Designing a nanobody against an Anaerobacillus stress-induced protein

Target, the Anaerobacillus stress-induced protein (possibly one domain of it): MGHNDFEKLVQIQVEIADQIIAIENEIEYYEKLEKELVLKRDRELHKKALGCKDEQVETEFAIHYIQVKLQQKKELYDHLRKAFQHRSEEYVQTFCG

Starting nanobody, numbered sequentially along the chain: QVQLQESGGGLVQPGGSLRLSCAASGDISGINVMGWYRQAPGHQRELVAVKFNGGATFYTESVKGRFTISRDNARKMVYLQMNSLKPEDTAVYYCNADRLSSSSYYGGAIDYWGQGTQVTVSS

The predicted pose of the binder on its target:
């Protein structure tokens, strides 16, 4: 395996690692937003019990949207983690085997 | 493949208004959520507004009452009307389109983004 092939393998690993970091940051953001929306829903349920105007339907749609988006991002994260592990194992097999 | 193209950004004074437009093209079948996010310098991209199939909307608290999302399905457009603009609304605004389902998706992009349009609100 030549020097250029080694550099390309390293570059691919760096790109996957950068994507993993980016998706971790997205997951943290959406998890925080989900928690805030659930708290907002709880306050709106209390307002409804008191007969006050509320936004519960919109909040429920937003929670569902965020939960589905979180699931999709977590599945992509798992895919990237597996791709990173496979490339690392391939590197070891190529240079040490 | 879905392509999203934003327009309508610019420079305005506080209290002013702008209308952002997003044109969607390509294979838009199955797109069930469209919306707007924004990113200010040094901050992570944040949700501004979404519009669901079926008509329900959601707005982040800081823009509620000032911004209105609307959708023209015949023209494949989504809009963000921004009124009573404040300096803290300064950001790059991104159009977003999602195919959301309960099924998992592997190995590719799940959502689509435009390249962004700059909104600057300065006194």
């Amino acid at each position: 395996m030549g020097h250029n092939d080694f550099e390309k393998l390293v570059q691919i690993q760096v790109e996957i690692a950068d994507q993993i970091i980016a998706i971790e940051n997205e997951i943290e953001y959406y998890e925080k937003l989900e928690k805030e929306l659930v708290l907002k829903r709880d306050r709106e349920l209390h307002k409804k019990a008191l007969g006050c105007k509320d936004e519960q339907v919109e909040t429920e749609f937003a929670i569902h949207y965020i939960q589905v988006k979180l699931q999709q991002k977590k599945e992509l994260y798992d895919h990237l983690r597996k791709a990173f592990q496979h490339r690392s194992e391939e590197y070891v097999q190529t240079f040490c085997g | 493949q879905v392509q999203l193209q934003e327009s309508g950004g610019g420079l305005v004074q506080p209290g002013g208004s702008l209308r952002l437009s997003c044109a969607a093209s390509g294979d838009i079948s199955g797109i069930n959520v469209m919306g707007w996010y924004r990113q200010a310098p040094g901050h992570q991209r944040e949700l501004v507004a979404v519009k669901f199939n079926g008509g329900a909307t959601f707005y982040t608290e800081s823009v509620k009452g000032r911004f209105t999302i609307s959708r023209d399905n015949a023209r494949k457009m989504v809009y963000l009307q921004m009124n009573s603009l404040k300096p803290e609304d300064t950001a790059v605004y991104y159009c977003n389109a999602d195919r959301l389902s309960s099924s998992s998706y592997y190995g590719g992009a799940i959502d689509y983004w435009g390249q962004g349009t700059q909104v600057t609100v300065s006194s």

All structures and binding outcomes here are computed predictions, with no affinity measurements behind them.

1. Binder Val33 (CDR1) and Val50 (CDR2) rest against target Tyr65. In CDR3, Ser101 grazes target Val68 and Gln72, and Ile110 leans on Gln72. Is the design with Val33Ile, Val50Tyr, Ser101Arg and Ile110Asp a stronger binder, a weaker one, or unchanged? Prediction: much weaker. No reliable bound arrangement emerges. Larger side chains may crowd Tyr65, but no one substitution can be blamed.

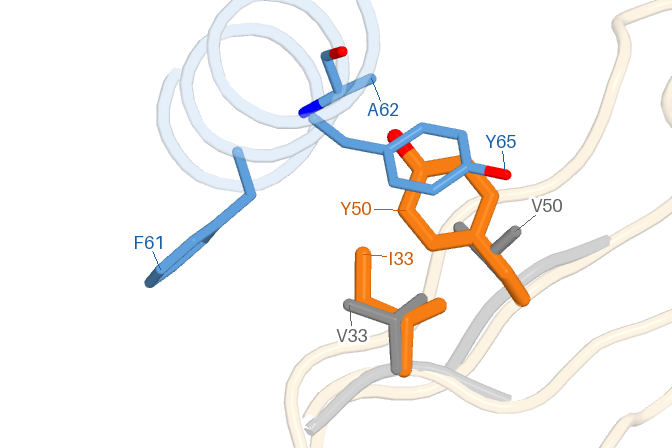
Val50Tyr and Val33Ile, overlaid on the earlier pose near target Phe61, Ala62 and Tyr65, with old side chains gray, new ones orange and target residues blue. Throughout, dashed lines are the polar contacts of just the one model drawn; the text follows the consensus of the predictions, so the two can differ.

2. Binder Ile110 lies against target Gln72. How does Ile110Tyr fare compared with the working design, still the starting sequence? Prediction: far better, and it is carried forward. The tyrosine only brushes Gln72. Binder Leu47 gains contact with target Tyr65, while binder Asp98 loses its hydrogen bond to that residue and binder Tyr37 stops nestling against target Tyr30. These contacts do not explain so large a gain.

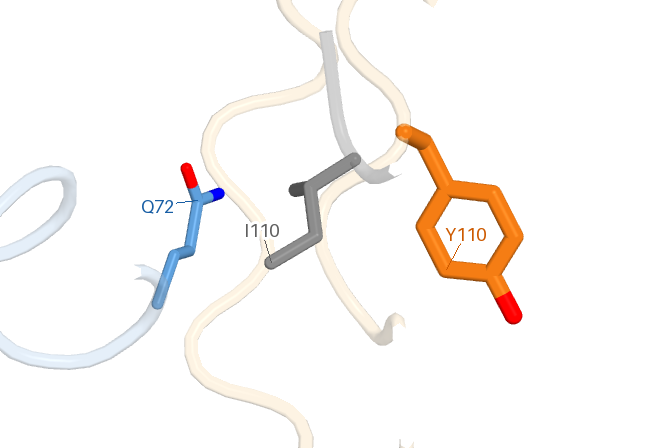
Ile110Tyr beside target Gln72.

3. Binder Thr57 in CDR2 hydrogen-bonds to target Glu58, and Ser103 in CDR3 skims target Glu75. Could Thr57His with Ser103His cost the binder some grip? Prediction: no, the grip stays about as before, and neither is kept. His57 preserves the hydrogen bond and also lies against Glu58, while His103 finds no lasting partner. Histidine seems simply to take over threonine's polar role.

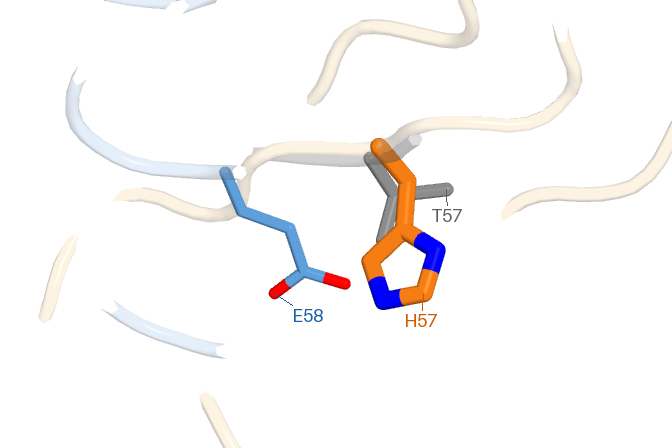
Thr57His beside target Glu58.

4. Binder Ser102 in CDR3 has only a glancing contact with target Glu75. Does Ser102Gly leave binding intact? Prediction: yes, essentially untouched, so the working design stands. Glycine makes no stable contact, and the backbone hydrogen bond from binder Ser101 to target Gln72 disappears. This stretch of the loop probably contributes little.

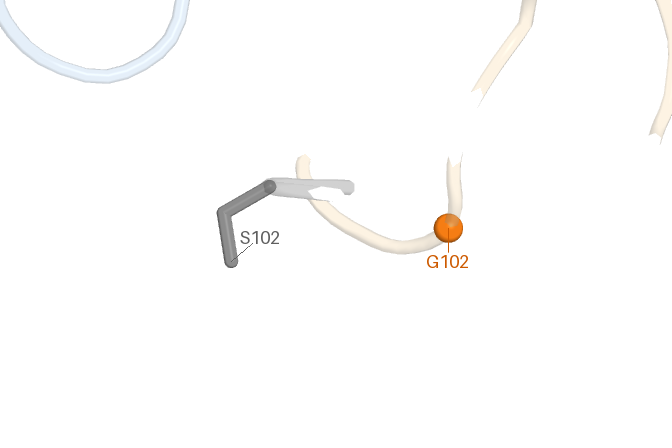
Ser102Gly, with the old binder overlaid on the new pose and no target residue close enough to draw.

5. Binder Val33 touches target Tyr65, and Phe58 in CDR2 covers target Leu37 and Ala62. Ser101 bonds through its backbone to target Gln72, and Asp111 in CDR3 forms a salt bridge with target Lys69. Would Val33Thr, Phe58Tyr, Ser101Trp and Asp111Gln make the binder better? Prediction: probably not; it looks far worse. The complex has no dependable pose. Losing the charge facing Lys69 and adding hydroxyls at hydrophobic contacts are plausible causes, though neither is isolated.

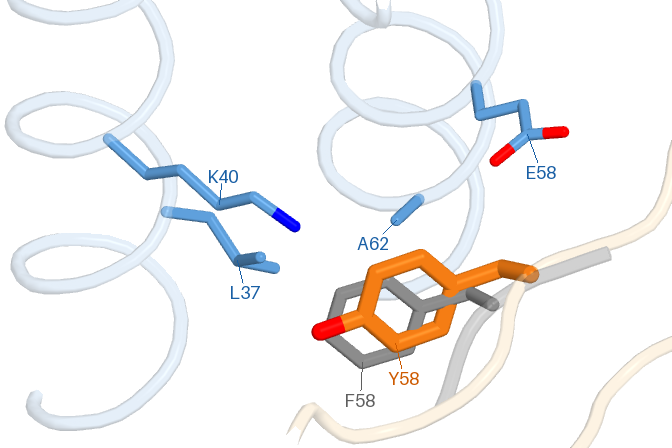
Phe58Tyr among target Leu37, Lys40, Glu58 and Ala62.

6. Binder Ala56 in CDR2 touches target Phe61, and Asp98 in CDR3 pairs with the charge of target Lys69. Where does Ala56Thr with Asp98Ser belong: stronger, weaker or no change? Prediction: stronger, and both enter the working design. Thr56 reaches target Glu58 as well as Phe61, and Ser98 holds Lys69 by a hydrogen bond. Binder Arg99 gains a backbone hydrogen bond to target Gln72, and Asp111 a salt bridge with target Lys73. Threonine's broader contact may help, but the credit belongs to the pair.

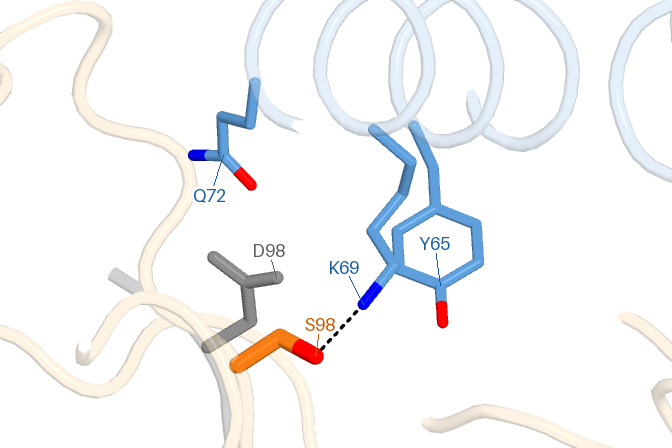
Asp98Ser near target Tyr65, Lys69 and Gln72.

7. Binder Asn32 (CDR1) and Ala109 (CDR3) have no lasting target contact. Phe52 (CDR2) lies on target Phe61 and Tyr65, and Ser98 hydrogen-bonds to target Lys69. How does a design with Asn32Asp, Phe52Asn, Ser98Asp and Ala109Pro compare? Prediction: it fares better, and all four are carried forward. The restored Asp98 sits against Tyr65 and Lys69, with a hydrogen bond to the first and a salt bridge to the second. Asn52 touches only Phe61, which binder Val33, Val50 and Phe58 now also reach. Asp32 and Pro109 still lack partners. A smaller residue at 52 may let its neighbors close around Phe61, although the effects cannot be separated.

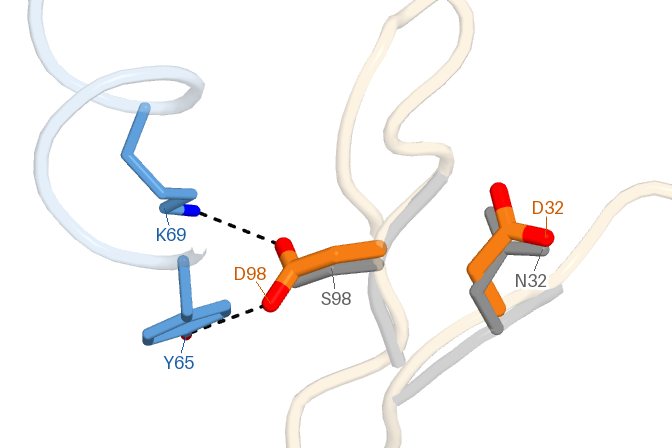
Ser98Asp and Asn32Asp, shown with target Tyr65 and Lys69.

8. Binder Lys51 in CDR2 just grazes target Phe61. Could Lys51Pro loosen the binder's grip? Prediction: yes, severely, so lysine stays. Proline also grazes Phe61, but binder Val33, Thr56 and Phe58 all lose that ring, a loss that a new hydrogen bond from binder Asn96 to target Lys69 evidently does not offset. Proline restricts the backbone and lacks an amide hydrogen, so it probably distorts the strand that positions CDR2.

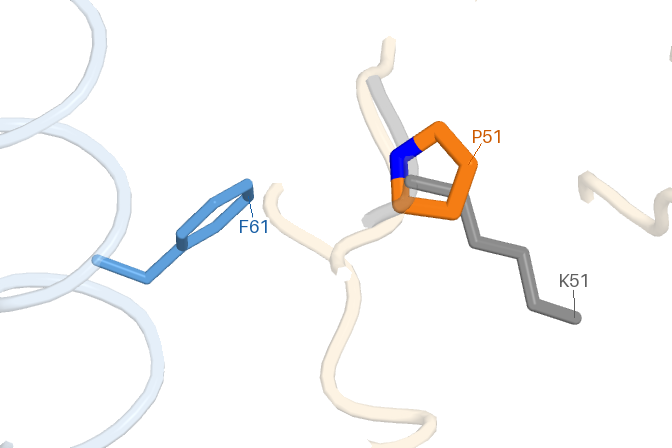
Lys51Pro beside target Phe61.

9. Binder Lys51 skims target Phe61, and Asp98 holds target Tyr65 and Lys69. Tyr110 now rests on target Gln72 and hydrogen-bonds to Glu75, while Asp111 bridges to target Lys69 and Lys73. Does binding survive Lys51Gln, Asp98Gly, Tyr110Leu and Asp111Glu intact? Prediction: no, it is badly impaired. No trustworthy docking is found. Glycine removes the side chain linking Tyr65 and Lys69, and leucine cannot bond to Glu75, but any of the substitutions could contribute.

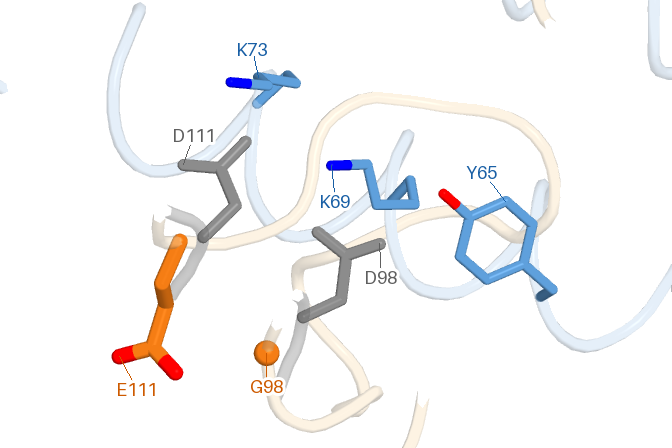
Asp98Gly and Asp111Glu, overlaid on the earlier pose near target Tyr65, Lys69 and Lys73.

10. Binder Phe58 spans target Leu37, Phe61 and Ala62, and Asp111 pairs with target Lys69 and Lys73. Would Phe58Ser with Asp111Leu improve the binder? Prediction: probably not; it looks much worse. Ser58 retains only Phe61, and Leu111 hardly reaches the lysines. The design gives up hydrophobic cover and charge pairing together, and either loss could account for the drop.

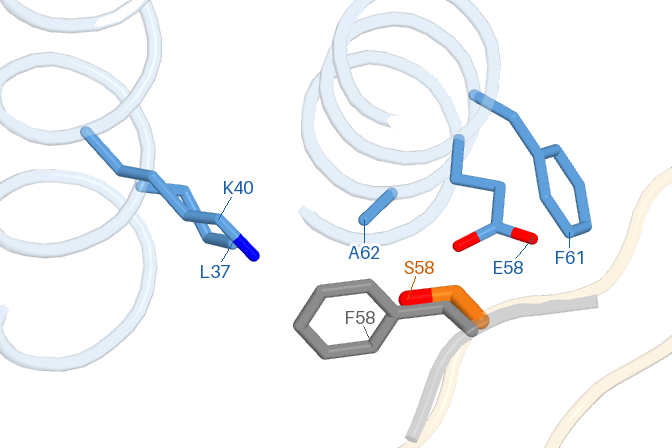
Phe58Ser among target Leu37, Lys40, Glu58, Phe61 and Ala62.

11. In CDR3, binder Ser104 brushes target Glu75, while Tyr106 lies against target His79 and hydrogen-bonds to it. Is Ser104Thr with Tyr106His stronger, weaker or unchanged? Prediction: no real change, and neither is adopted. Neither new residue keeps a stable contact with the target. The His79 contact, at the edge of the interface, therefore seems dispensable.

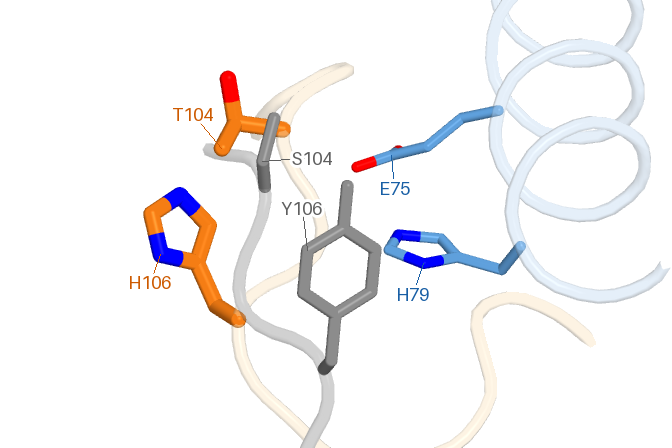
Tyr106His and Ser104Thr, shown with target Glu75 and His79.

12. Binder Arg99 bonds through its backbone to target Gln72, and Leu100 rests on target Tyr65 and Val68. Tyr110 meets target Gln72 and Glu75, and Asp111 pairs with target Lys69 and Lys73. How do Arg99His, Leu100Val, Tyr110Thr and Asp111Glu fare together? Prediction: about equally, so the working design remains. His99 and Val100 keep the old contacts, and Thr110 keeps Gln72 but not Glu75. Glu111 preserves the salt bridges, though it approaches the like charge of target Glu26. Retaining most of the chemistry probably explains the tolerance.

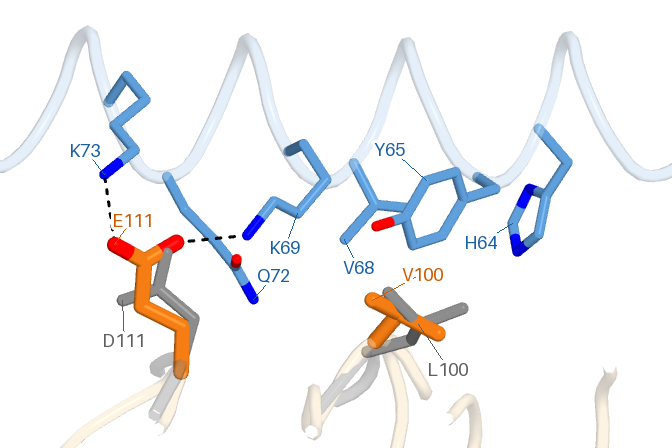
Leu100Val and Asp111Glu near target His64, Tyr65, Val68, Lys69, Gln72 and Lys73.

13. Binder Thr56 sits against target Glu58 and Phe61. Could Thr56Phe cost some grip? Prediction: yes, the grip loosens, and threonine stays. The ring keeps Phe61 but trades Glu58 for target Val57. Farther away, binder Tyr37 no longer nestles against target Tyr30, and binder Asn96 loses its hydrogen bond to target Tyr65, although Asp98 gains one to target Gln72. Since alanine and threonine both fit here, the bulkier ring may nudge the binder out of position.

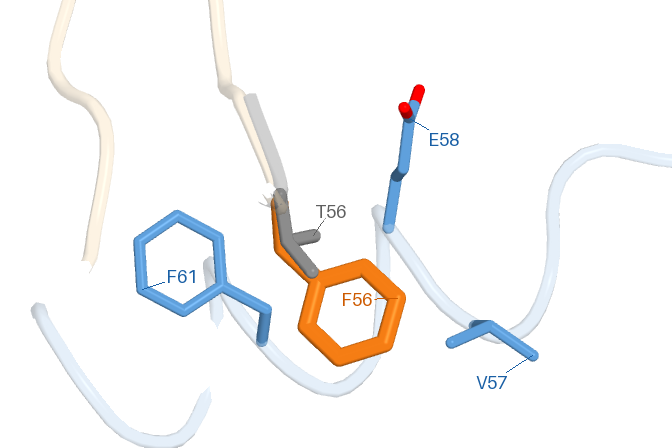
Thr56Phe near target Val57, Glu58 and Phe61.

14. Binder Val33 touches target Phe61 and Tyr65, and Tyr106 engages target His79. Does Val33Phe with Tyr106Ser leave binding intact? Prediction: no, binding suffers. Phe33 extends to target Val68, but binder Asp98 loses its hold on Tyr65, and Ser106 lets go of His79. Because losing His79 seemed harmless in design 11, crowding by Phe33 is the likelier cause, though it is not tested alone.

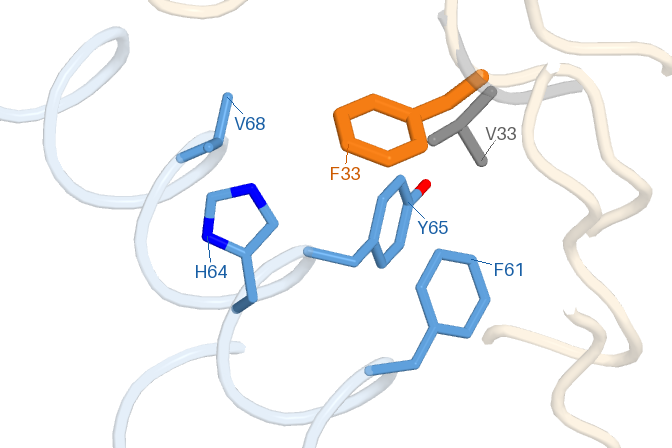
Val33Phe among target Phe61, His64, Tyr65 and Val68.

15. Binder Phe58 covers target Leu37, Phe61 and Ala62, while Tyr106 bonds to target His79. Would Phe58Glu with Tyr106Arg make a better binder? Prediction: probably not; it looks far worse. The new glutamate forms a salt bridge with target Lys40 and still touches Ala62, but leaves Leu37 and Phe61. Arg106 has no regular partner. A surface salt bridge is probably poor compensation for uncovering a hydrophobic patch.

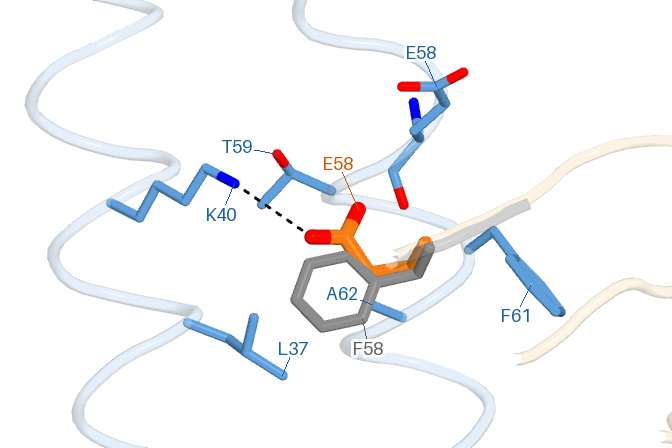
Phe58Glu among target Leu37, Lys40, Glu58, Thr59, Phe61 and Ala62.

16. Binder Thr57 now only skims target Glu58 and Phe61, and Arg99 makes its backbone hydrogen bond to target Gln72. Which describes Thr57Ala with Arg99Lys: stronger, weaker or no change? Prediction: no change to speak of, and neither is kept. Ala57 skims the same residues, and Lys99 makes the same bond. A contact made by the backbone plausibly asks little of the side chain.

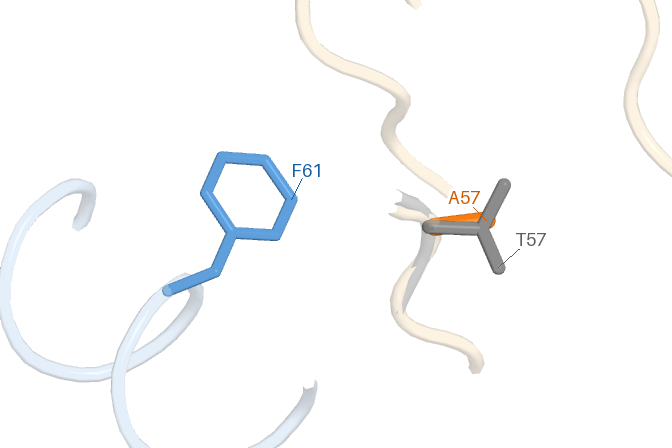
Thr57Ala near target Phe61.

17. Binder Tyr106 leans on target His79 and hydrogen-bonds to it. How does Tyr106Arg fare on its own? Prediction: about as well as the working design, which keeps its tyrosine. Arginine forms no persistent contact, again suggesting that His79 matters little. This also points to Phe58Glu as the source of the large loss in design 15.

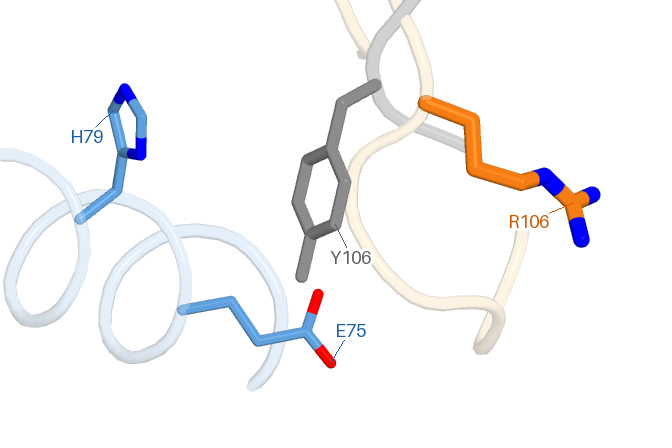
Tyr106Arg, shown with target Glu75 and His79.

18. Binder Ser101 now has only faint contact with target Gln72. Could Ser101Thr weaken the grip? Prediction: no, it stays much as before, and serine is retained. Threonine's contact with Gln72 is equally faint, so its extra methyl group probably finds nothing to fill or to clash with.

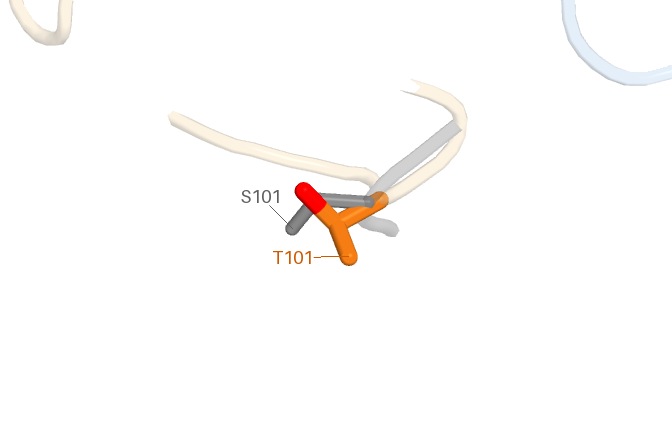
Ser101Thr, with no target residue close enough to draw.

19. Binder Val50 rests on target Phe61 and Tyr65, and Thr57 brushes target Glu58 and Phe61. Arg99 bonds to target Gln72, and Asp111 pairs with target Lys69 and Lys73. Do Val50Met, Thr57Val, Arg99Ser and Asp111Glu leave binding intact? Prediction: yes, essentially untouched, and none is adopted. Met50 adds target Ala62, Val57 and Ser99 keep the old contacts, and Glu111 holds the lysines while nearing target Glu26. Binder Tyr37 and Asn96 lose some contact with target Tyr30 and Tyr65, respectively. The small gains and losses may cancel.

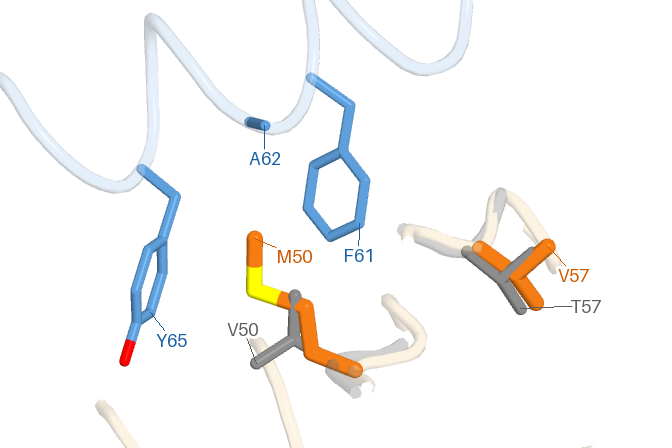
Val50Met and Thr57Val near target Phe61, Ala62 and Tyr65.

The best overall is design 7, which differs from the start by Asn32Asp, Phe52Asn, Ala56Thr, Ala109Pro and Ile110Tyr. It is predicted to bind far better, with a confidently modelled interface.

Final sequence: QVQLQESGGGLVQPGGSLRLSCAASGDISGIDVMGWYRQAPGHQRELVAVKNNGGTTFYTESVKGRFTISRDNARKMVYLQMNSLKPEDTAVYYCNADRLSSSSYYGGPYDYWGQGTQVTVSS

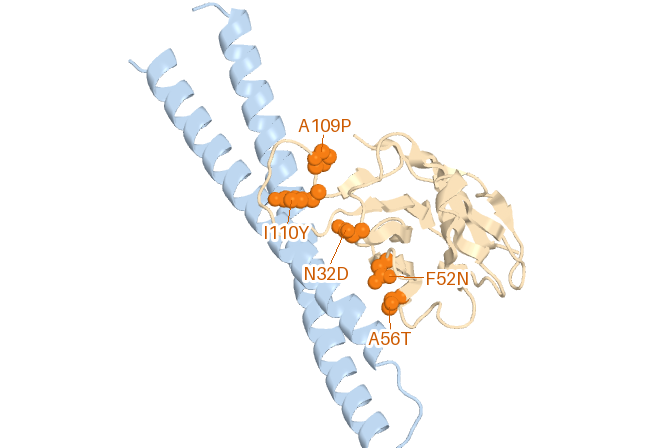
The whole final complex, with the target pale blue, the binder pale orange and side chains that differ from the start as orange spheres.

The predictions favor a binder that fits snugly around the target's helical Phe61 and Tyr65. They favor compact side chains at binder positions 33, 52 and 56, aliphatic ones at 50 and 100, and phenylalanine at 58 to cover target Leu37, Phe61 and Ala62. Target Lys69 and Lys73 appear to want acidic partners: aspartate at 98, although serine also serves, and aspartate or glutamate at 111. Tyrosine at 110, beside target Gln72 and Glu75, clearly beats isoleucine, though threonine is tolerated alongside other substitutions. Binder framework residues Tyr37 and Gln44 through Leu47, never varied, meet target Asn25, Glu26, Tyr29 and Tyr30.

Binder positions 57, 99, 102 to 104 and 106 look forgiving but offer no predicted gain. The predictions disfavor proline at 51, phenylalanine at 56 and glutamate at 58. Less certainly, because these come only in combination, they also disfavor a ring at 33, serine at 58 and removal of the charge at 111.